# Recognition along a strand of a Deinococcus cupredoxin-like domain

A leucine projects from a β-strand of the target, an EfeO-type cupredoxin-like domain-containing protein from Deinococcus, with charged side chains nearby. The starting design, an 82-residue minibinder, lay across this surface. All the structures and binding effects described here came from a predictive model, and none from a laboratory test.

Target sequence: MKAGLGAGLLGMGLLAGMVGAQANSTSAQSGAAQVQTVQVKLKEWTLGMQTVNIKGTAARFEVENDGQYPHAFKLEGKLGNQNFEIATPVLRAGEKSVLLVKLPAGTYEADCPVGDHEERGMKNTVVFGKK

Starting binder sequence: MKKFLRVLMNVPFDLPGGSLRIKILKDENGNIIPGMFLRAKSREAAKKILKKLEEYREEFKDDPEIYEFFEDAIEIVKEELQ

In silico complex, binder last:
Amino acid sequence: MKAGLGAGLLGMGLLAGMVGAQANSTSAQSGAAQVQTVQVKLKEWTLGMQTVNIKGTAARFEVENDGQYPHAFKLEGKLGNQNFEIATPVLRAGEKSVLLVKLPAGTYEADCPVGDHEERGMKNTVVFGKK
Amino acid sequence: MKKFLRVLMNVPFDLPGGSLRIKILKDENGNIIPGMFLRAKSREAAKKILKKLEEYREEFKDDPEIYEFFEDAIEIVKEELQ
């Protein structure tokens, strides 16, 4: 007896609203495949880097202070006779920062510049451009 | 022959709840070495940083490598806003 074809007006309204929504993919042109994301979880007494090898020349370091002391993430090296360096701000416990860099293939040093934290072990050699 | 780096941009931008630093270098062969850090503790700070990045991006519309670097940075900030 009951056809179950009720609510047609509500169904039509919802269907019309949903049909146009599938065109979202046109804005998904991403350069993320060229930028390697690396997690950096600073904690006493390590940089906590997910990897120290960057396959290309572009990296996005997602830095978080998971420790109890203030920490920062600094990347540095020499190109010719000139020093290059860039660092996050000093991060308190639980704070986050993003460092985006593009560097020539080569070897660089990462460390925490706070106090004596590098000497305690907060350092790594980082390589860019390793295929 | 000695290589050296020229500073194309070295910009601080600080605001309540956030900061942006941009350092763009160029070597004698014309290679571009861009670097940026950002921090935003609030949605308001992130929106202001986004606007600043969009302004800087347009300054380099004739340099595809630098323009693309700012596009990547803008995407990062937009992700933080979601």

The leucine was the target's Leu100. The binder's third strand ran alongside it, its residues 34, 36 and 38 forming main-chain hydrogen bonds with the target's Lys102, Leu100 and Val98. The binder's second helix covered the same stretch and reached the target's Arg60, while a loop near its N-terminus met the target's Leu79, Gln82 and Phe84.

Each candidate was made by editing the template, meaning the best design up to that point, and was compared with it. All edits were to the binder.

## The paired strand and the covering helix

The M36I candidate was built from the starting template and was predicted to bind neither more nor less strongly. The binder's Met36 had both hydrogen-bonded to the target's Leu100 and packed against it. Isoleucine kept the main-chain bond but gave up the packing, while the binder's Phe69 gained contact with the target's Val101. The strand pairing evidently tolerated a shorter, branched side chain here. The template was unchanged.

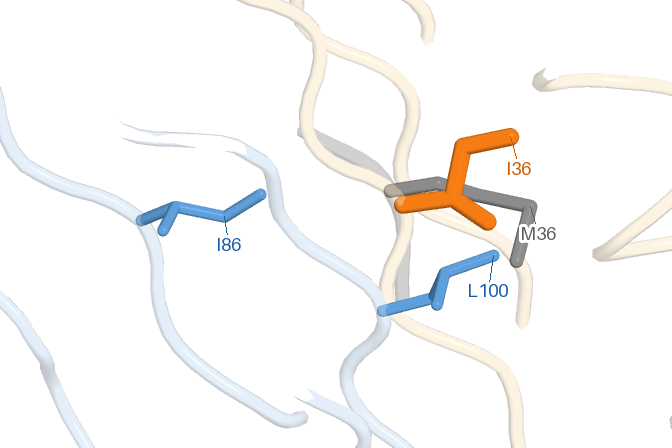
M36I is shown with the target's Ile86 and Leu100, with the old side chain in gray, the new one in orange and target residues in blue. Each close-up shows one of several predicted models, with close polar atoms joined by dashes; some don't hold up in repeat predictions, and the text doesn't count them.

By the model's reckoning, E79R made a weaker binder than the template. Glu79, on the binder's second helix, had formed a salt bridge with the target's Arg60. The candidate could not be placed with confidence, so its contacts were unknown, but replacing an attraction with a pair of positive charges was the likely cost. Glutamate stayed.

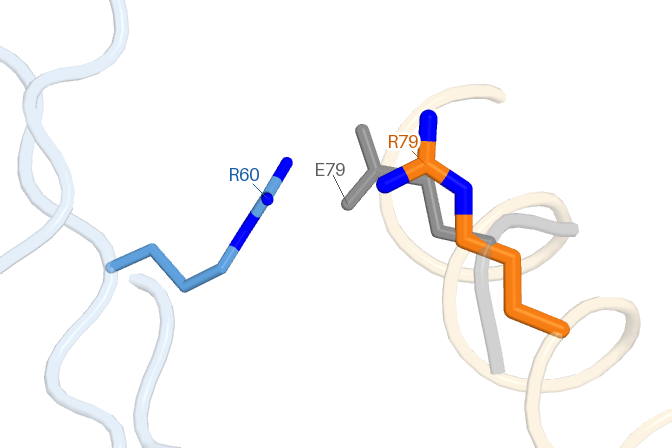
E79R is shown with the target's Arg60.

Predicted binding with I76M worsened. On the same helix, Ile76 had rested against the target's Arg60, Val98 and Leu100, and the model found no reliable arrangement for the methionine version. Both residues are hydrophobic, which suggested that shape mattered: a compact, branched side chain may have filled this spot better than a long, flexible one. The edit was dropped.

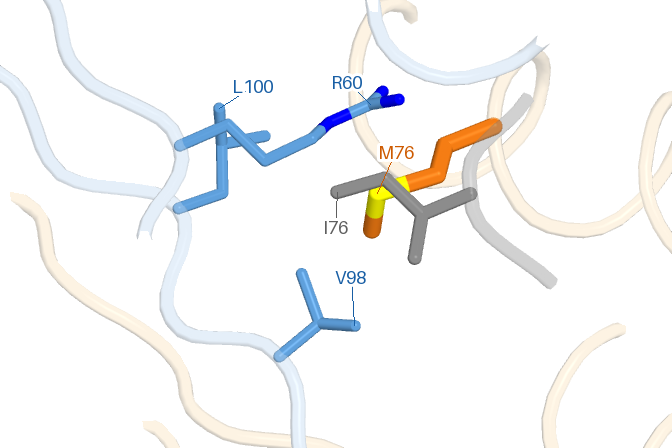
I76M is shown with the target's Arg60, Val98 and Leu100.

## The N-terminal loop and the third strand

The paired edits F4H+I33Y left predicted affinity about where it was. The binder's Phe4 had only grazed the target's Gln82, and histidine found no lasting partner. On the third strand, Ile33 had touched the target's Leu79 and Pro104, whereas tyrosine kept only Pro104. The binder's Met36 also lost its packing on Leu100. These contacts appeared dispensable in this combination, and the template was retained.

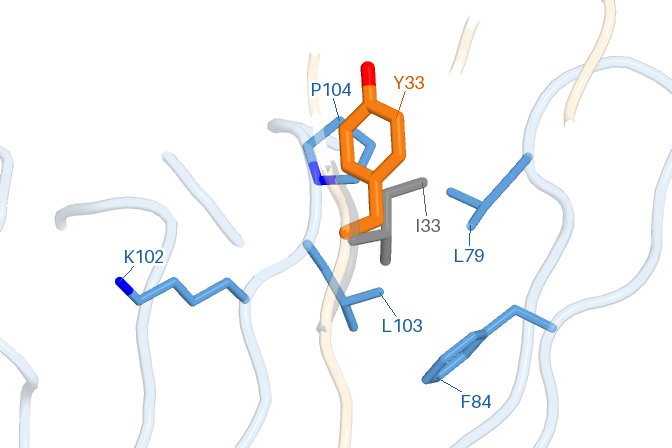
I33Y is shown with the target's Leu79, Phe84, Lys102, Leu103 and Pro104.

Swapped into the template, F4Y+M36L boosted predicted binding. Tyr4 brushed the target's Gln82 much as phenylalanine had, and Leu36 preserved both the main-chain bond and the packing with the target's Leu100. The contacts therefore did not explain the gain, and neither edit could be credited alone. This candidate became the template.

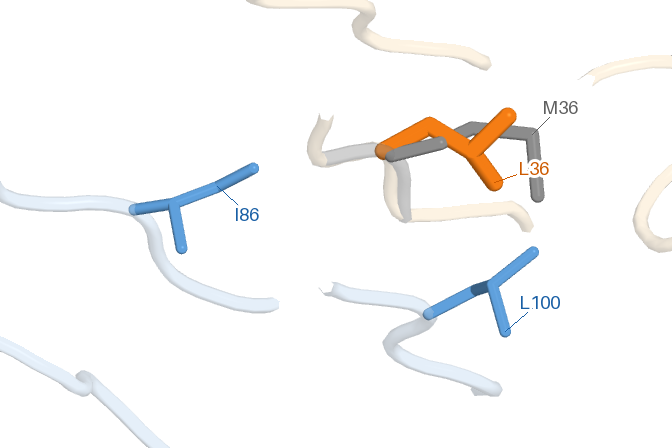
M36L is shown with the target's Ile86 and Leu100, with the old binder superimposed on the new pose.

The L5F+G35N candidate, built from that template, was computed to be about its equal. The binder's Leu5 had packed against the target's Leu79 and Gln82, with a main-chain hydrogen bond to Gln82. Phenylalanine lost the bond but extended the packing to Phe84. Asn35 settled against the target's Ile86 and Val101, which glycine had scarcely reached. Elsewhere, the binder's Lys23 lost its hydrogen bond to the main chain of the target's Glu85, and its Arg39 left the target's Ser97. Gains and losses may have cancelled, and neither edit was kept.

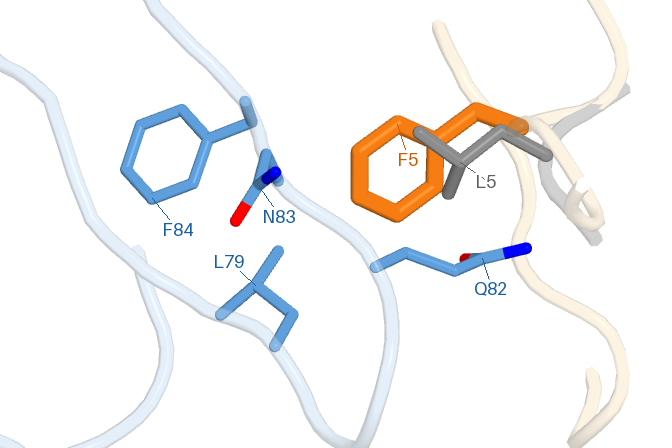
L5F is shown with the target's Leu79, Gln82, Asn83 and Phe84, with the old binder superimposed on the new pose.

## Side chains facing Val98 and Leu100

The model rated P16R+L38T a weaker binder than the template. Position 16, in a binder loop, made no sustained contact as either proline or arginine. Leu38 had made main-chain hydrogen bonds with the target's Ser97 and Val98 and had packed on Val98. Threonine kept the bonds but not the packing. Lost hydrophobic cover was a plausible cause, although removing a proline could also have loosened the loop. Both edits were discarded.

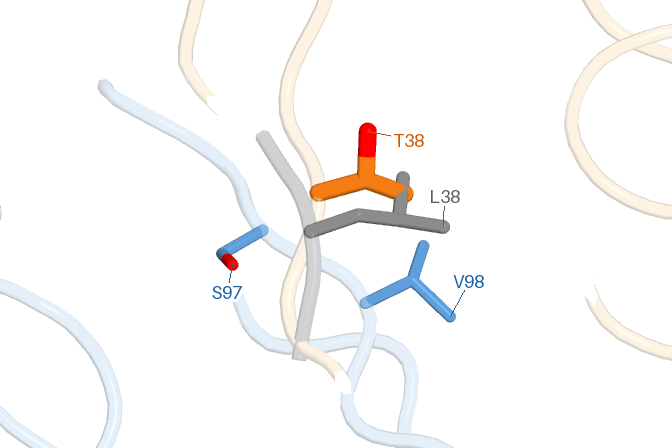
L38T is shown with the target's Ser97 and Val98.

With L38A+E68F, predicted binding worsened greatly, and no dependable pose emerged. Alanine removed most of the side chain that had covered the target's Val98. Phenylalanine replaced a helix glutamate that had only skimmed the target's Ala32. The result again suggested a need for nonpolar bulk at position 38, though the two effects could not be separated. The template stood.

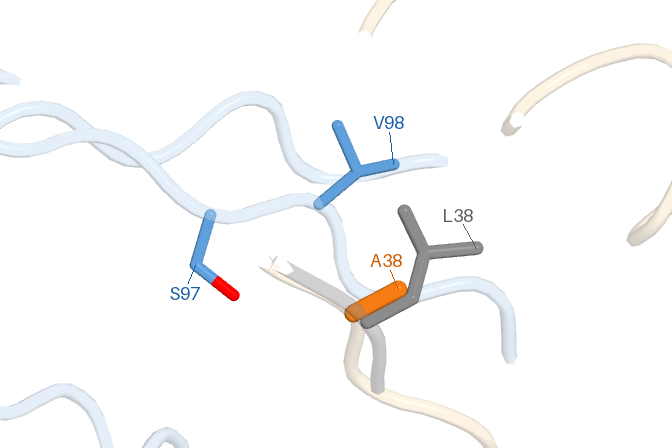
L38A is shown with the target's Ser97 and Val98.

The combination L5E+L36F weakened the expected affinity. Glu5 kept none of leucine's contacts with the target's Leu79 and Gln82, as might be anticipated for a charge set beside a nonpolar patch. Phe36 still bonded to and packed on the target's Leu100. Further along, however, the binder's Leu38 lost its packing on Val98, and its Arg39 came away from Lys96 and Ser97. Either the released loop or a strand disturbed by the larger ring could have been responsible. The pair was not adopted.

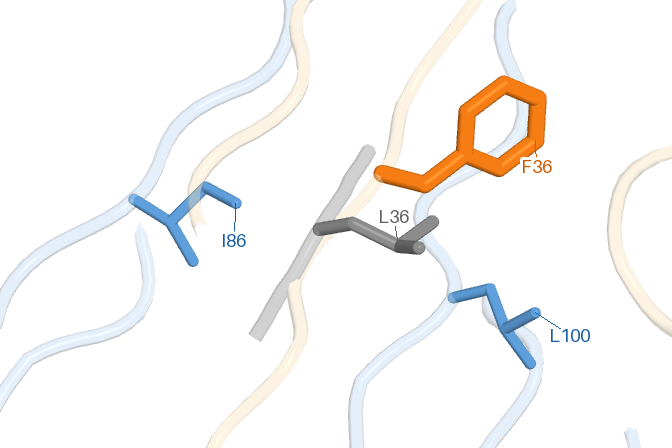
L36F is shown with the target's Ile86 and Leu100.

Introduced into the template, L25F+F69P severely impaired modelled binding. Leu25, on the binder's second strand, had lightly touched the target's Phe84, and Phe69, on the second helix, had packed on the target's Leu100. The candidate had no trustworthy pose. Proline removed an aromatic ring and lacks the amide hydrogen that a helix needs, making it the likelier culprit, although crowding at position 25 remained possible. Neither edit was carried forward.

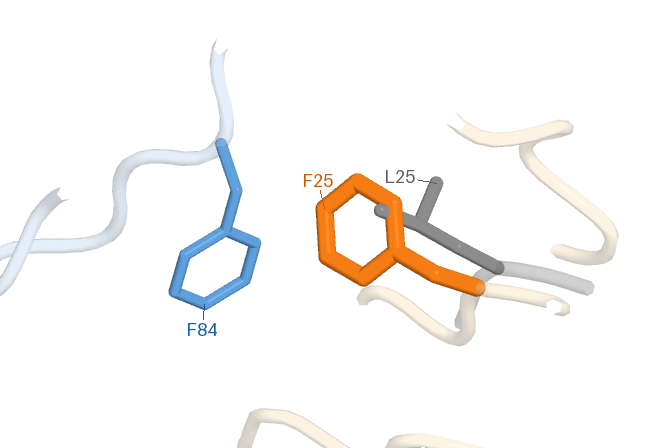
L25F is shown with the target's Phe84, with the candidate superimposed on the earlier design's pose.

The L36R candidate was made from the same template and was predicted to be much the weaker binder. Leu36 had paired with the target's Leu100 and packed against it, but with arginine the model could not settle on a complex. This single edit showed a limit at a position that had accommodated methionine, isoleucine and leucine. A charged group was probably too costly to bury in these nonpolar surroundings. Leucine remained.

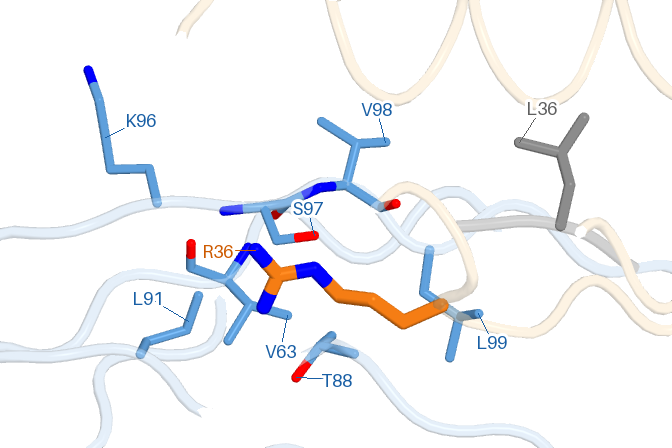
L36R is shown with the target's Val63, Thr88, Leu91, Lys96, Ser97, Val98 and Leu99, with the candidate superimposed on the earlier design's pose.

## The loop and the second helix

In the model's estimate, L5F+E75D bound less well than the template. Phe5 retained the packing on the target's Leu79 and Gln82 but again lacked the hydrogen bond to Gln82. Helix position 75 had no regular partner before or after. The pose shifted, bringing the binder's Ile33 onto the target's Phe84 and its Glu80 onto the target's Leu14. Since L5F had been tolerated alongside G35N, aspartate's poorer helix propensity may have contributed, but the contacts did not settle the matter. The edits were set aside.

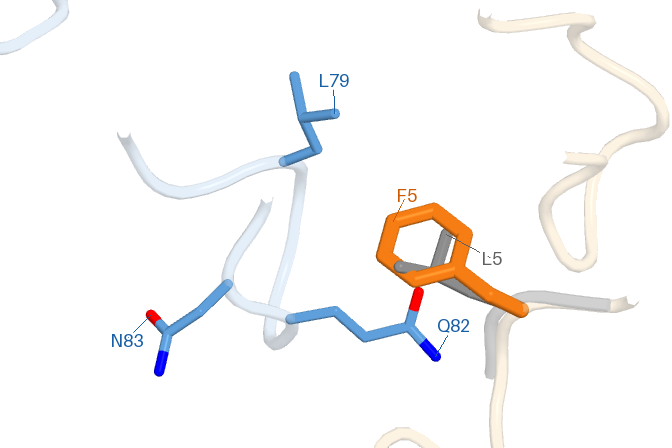
L5F is shown with the target's Leu79, Gln82 and Asn83, with the old binder superimposed on the new pose.

Computed binding with F69I+A73P fell sharply. The binder's Phe69 had packed on the target's Leu100, and its Ala73 had lain just within reach of it. No credible pose was obtained after the edits. As with F69P, the loss of the ring coincided with a proline entering the helix, so a distorted helix and reduced cover of Leu100 were both reasonable explanations. The template was kept.

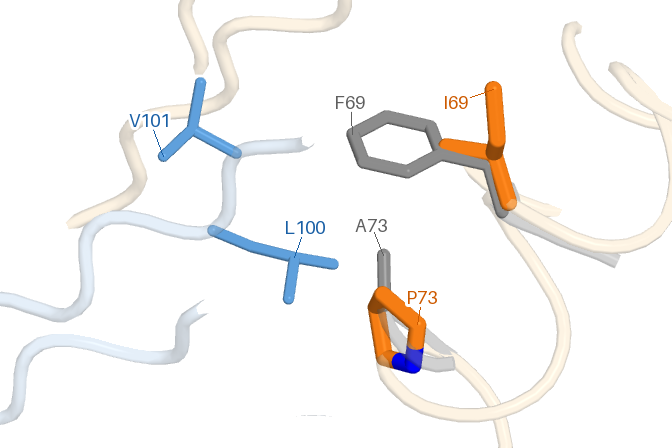
F69I+A73P is shown with the target's Leu100 and Val101, with the candidate superimposed on the earlier design's pose.

The helix edits D72E+E80K greatly improved predicted affinity, and the pose shifted. Glu72, like the aspartate before it, only brushed the target's Val35 and Leu100. Glu80 had lacked a steady partner, whereas Lys80 formed a salt bridge with the target's Glu62, despite lying near the like-charged Arg60. The new charge pair was an appealing explanation, but glutamate also favors helices more than aspartate does, and neither edit was tested alone. Both passed into the new template.

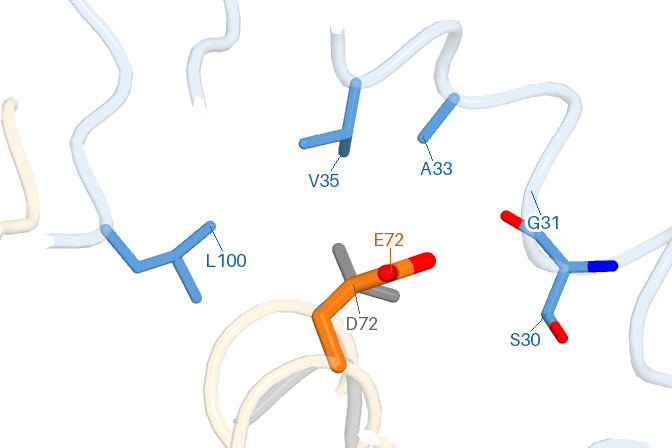
D72E is shown with the target's Ser30, Gly31, Ala33, Val35 and Leu100, with the old binder superimposed on the new pose.

## The ends of the strand pairing and the rim of the site

Placed in this template, Y4F+L38K badly impaired predicted binding. The main chain of the binder's Tyr4 had by then been hydrogen-bonded to the target's Gln82, and Leu38 had still held the target's Ser97 and Val98. Neither replacement kept a stable contact, and the binder took up a different pose. Phenylalanine had served at position 4 in the starting design, so suspicion fell mainly on lysine, a charge placed where leucine had covered Val98. The candidate was discarded.

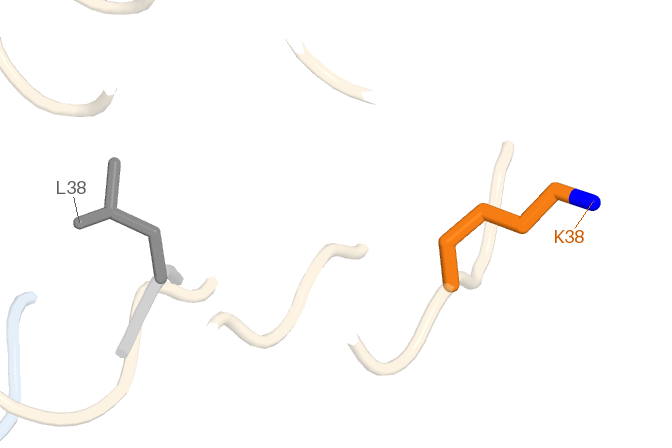
L38K is shown with the old binder superimposed on the new pose, and no target residue is near enough to be drawn.

The P34M candidate was built from the template and was predicted to be by far the stronger binder. Like proline, methionine made a main-chain hydrogen bond with the target's Lys102 and packed against it, but the pose shifted. The binder's Arg21 gained contact with the target's Pro89, and its Asp27 and Asn31 with the target's Leu79. Packing was lost between the binder's Leu25, Ile33 and Leu36 and the target's Phe84, Pro104 and Leu100, respectively. Proline restricts the main chain and cannot donate a hydrogen bond, so replacing it may have let the strand seat more favorably. This candidate became the template.

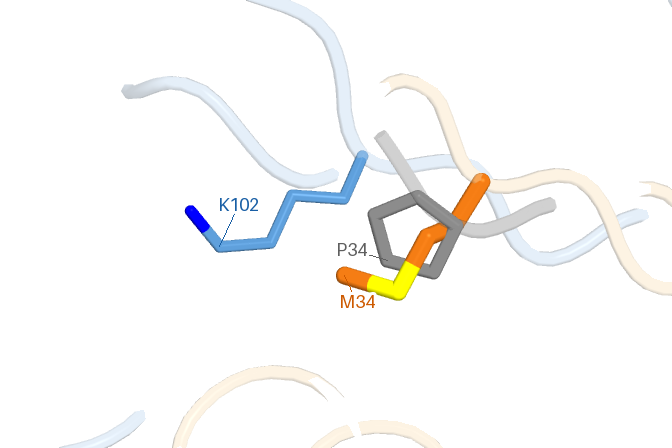
P34M is shown with the target's Lys102.

By the model's reckoning, the E72Q candidate was about as good a binder as the template. The binder's Glu72 had come to pack on the target's Val35 and Leu100, and glutamine kept only the Val35 contact. Neither the negative charge nor that touch on Leu100 seemed essential, and the template was left as it was.

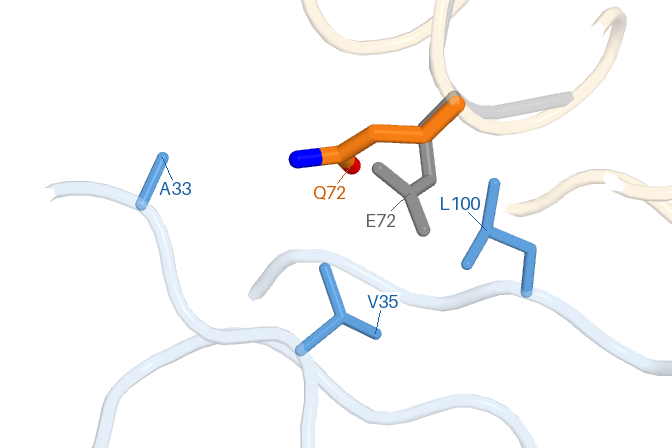
E72Q is shown with the target's Ala33, Val35 and Leu100.

## The assembled interface

The best design carried F4Y+P34M+M36L+D72E+E80K. It was predicted to bind far better than the starting design, and its interface was modelled with confidence.

Final binder sequence: MKKYLRVLMNVPFDLPGGSLRIKILKDENGNIIMGLFLRAKSREAAKKILKKLEEYREEFKDDPEIYEFFEEAIEIVKEKLQ

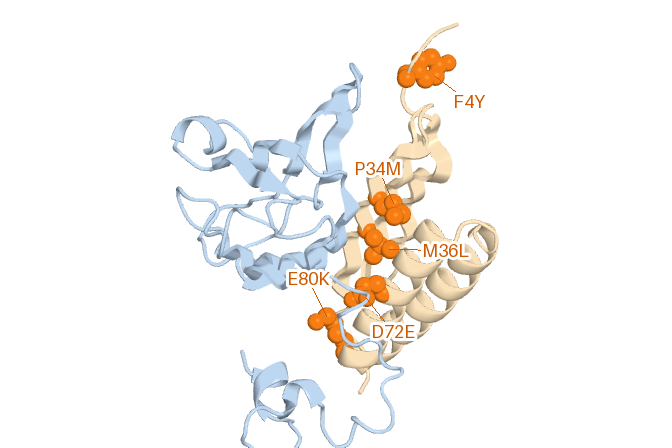
The whole final complex is shown with the target in pale blue, the binder in pale orange and the side chains that differ from the start as orange spheres.

The predictions favored a binder strand paired, through positions 34, 36 and 38, with the target's Lys102, Leu100 and Val98. They preferred methionine to proline at 34, an aliphatic residue at 36 and leucine at 38. The strand's neighboring side chains completed the surface, with Ile33 on the target's Leu79, Phe84, Ile86 and Leu103, Phe37 around its Pro89, and Arg39 in a salt bridge with its Glu95.

Over that strand, the model favored an unbroken helix, with Phe69 and a branched Ile76 covering the target's Leu100, and acidic Glu65 and Glu79 meeting its Lys102 and Arg60. Position 72 accepted glutamate or glutamine. Lysine at 80 belonged to a favorable pair of edits, although its bridge to the target's Glu62 did not persist in the final model. In the loop, a nonpolar residue at position 5 kept contact with the target's Leu79.

The predictions argued most directly against arginine at 36 or 79 and methionine at 76. Less certainly, because the evidence came from paired edits, they also disfavored small, polar or charged residues at 38, a negative charge at 5, and proline within the second helix.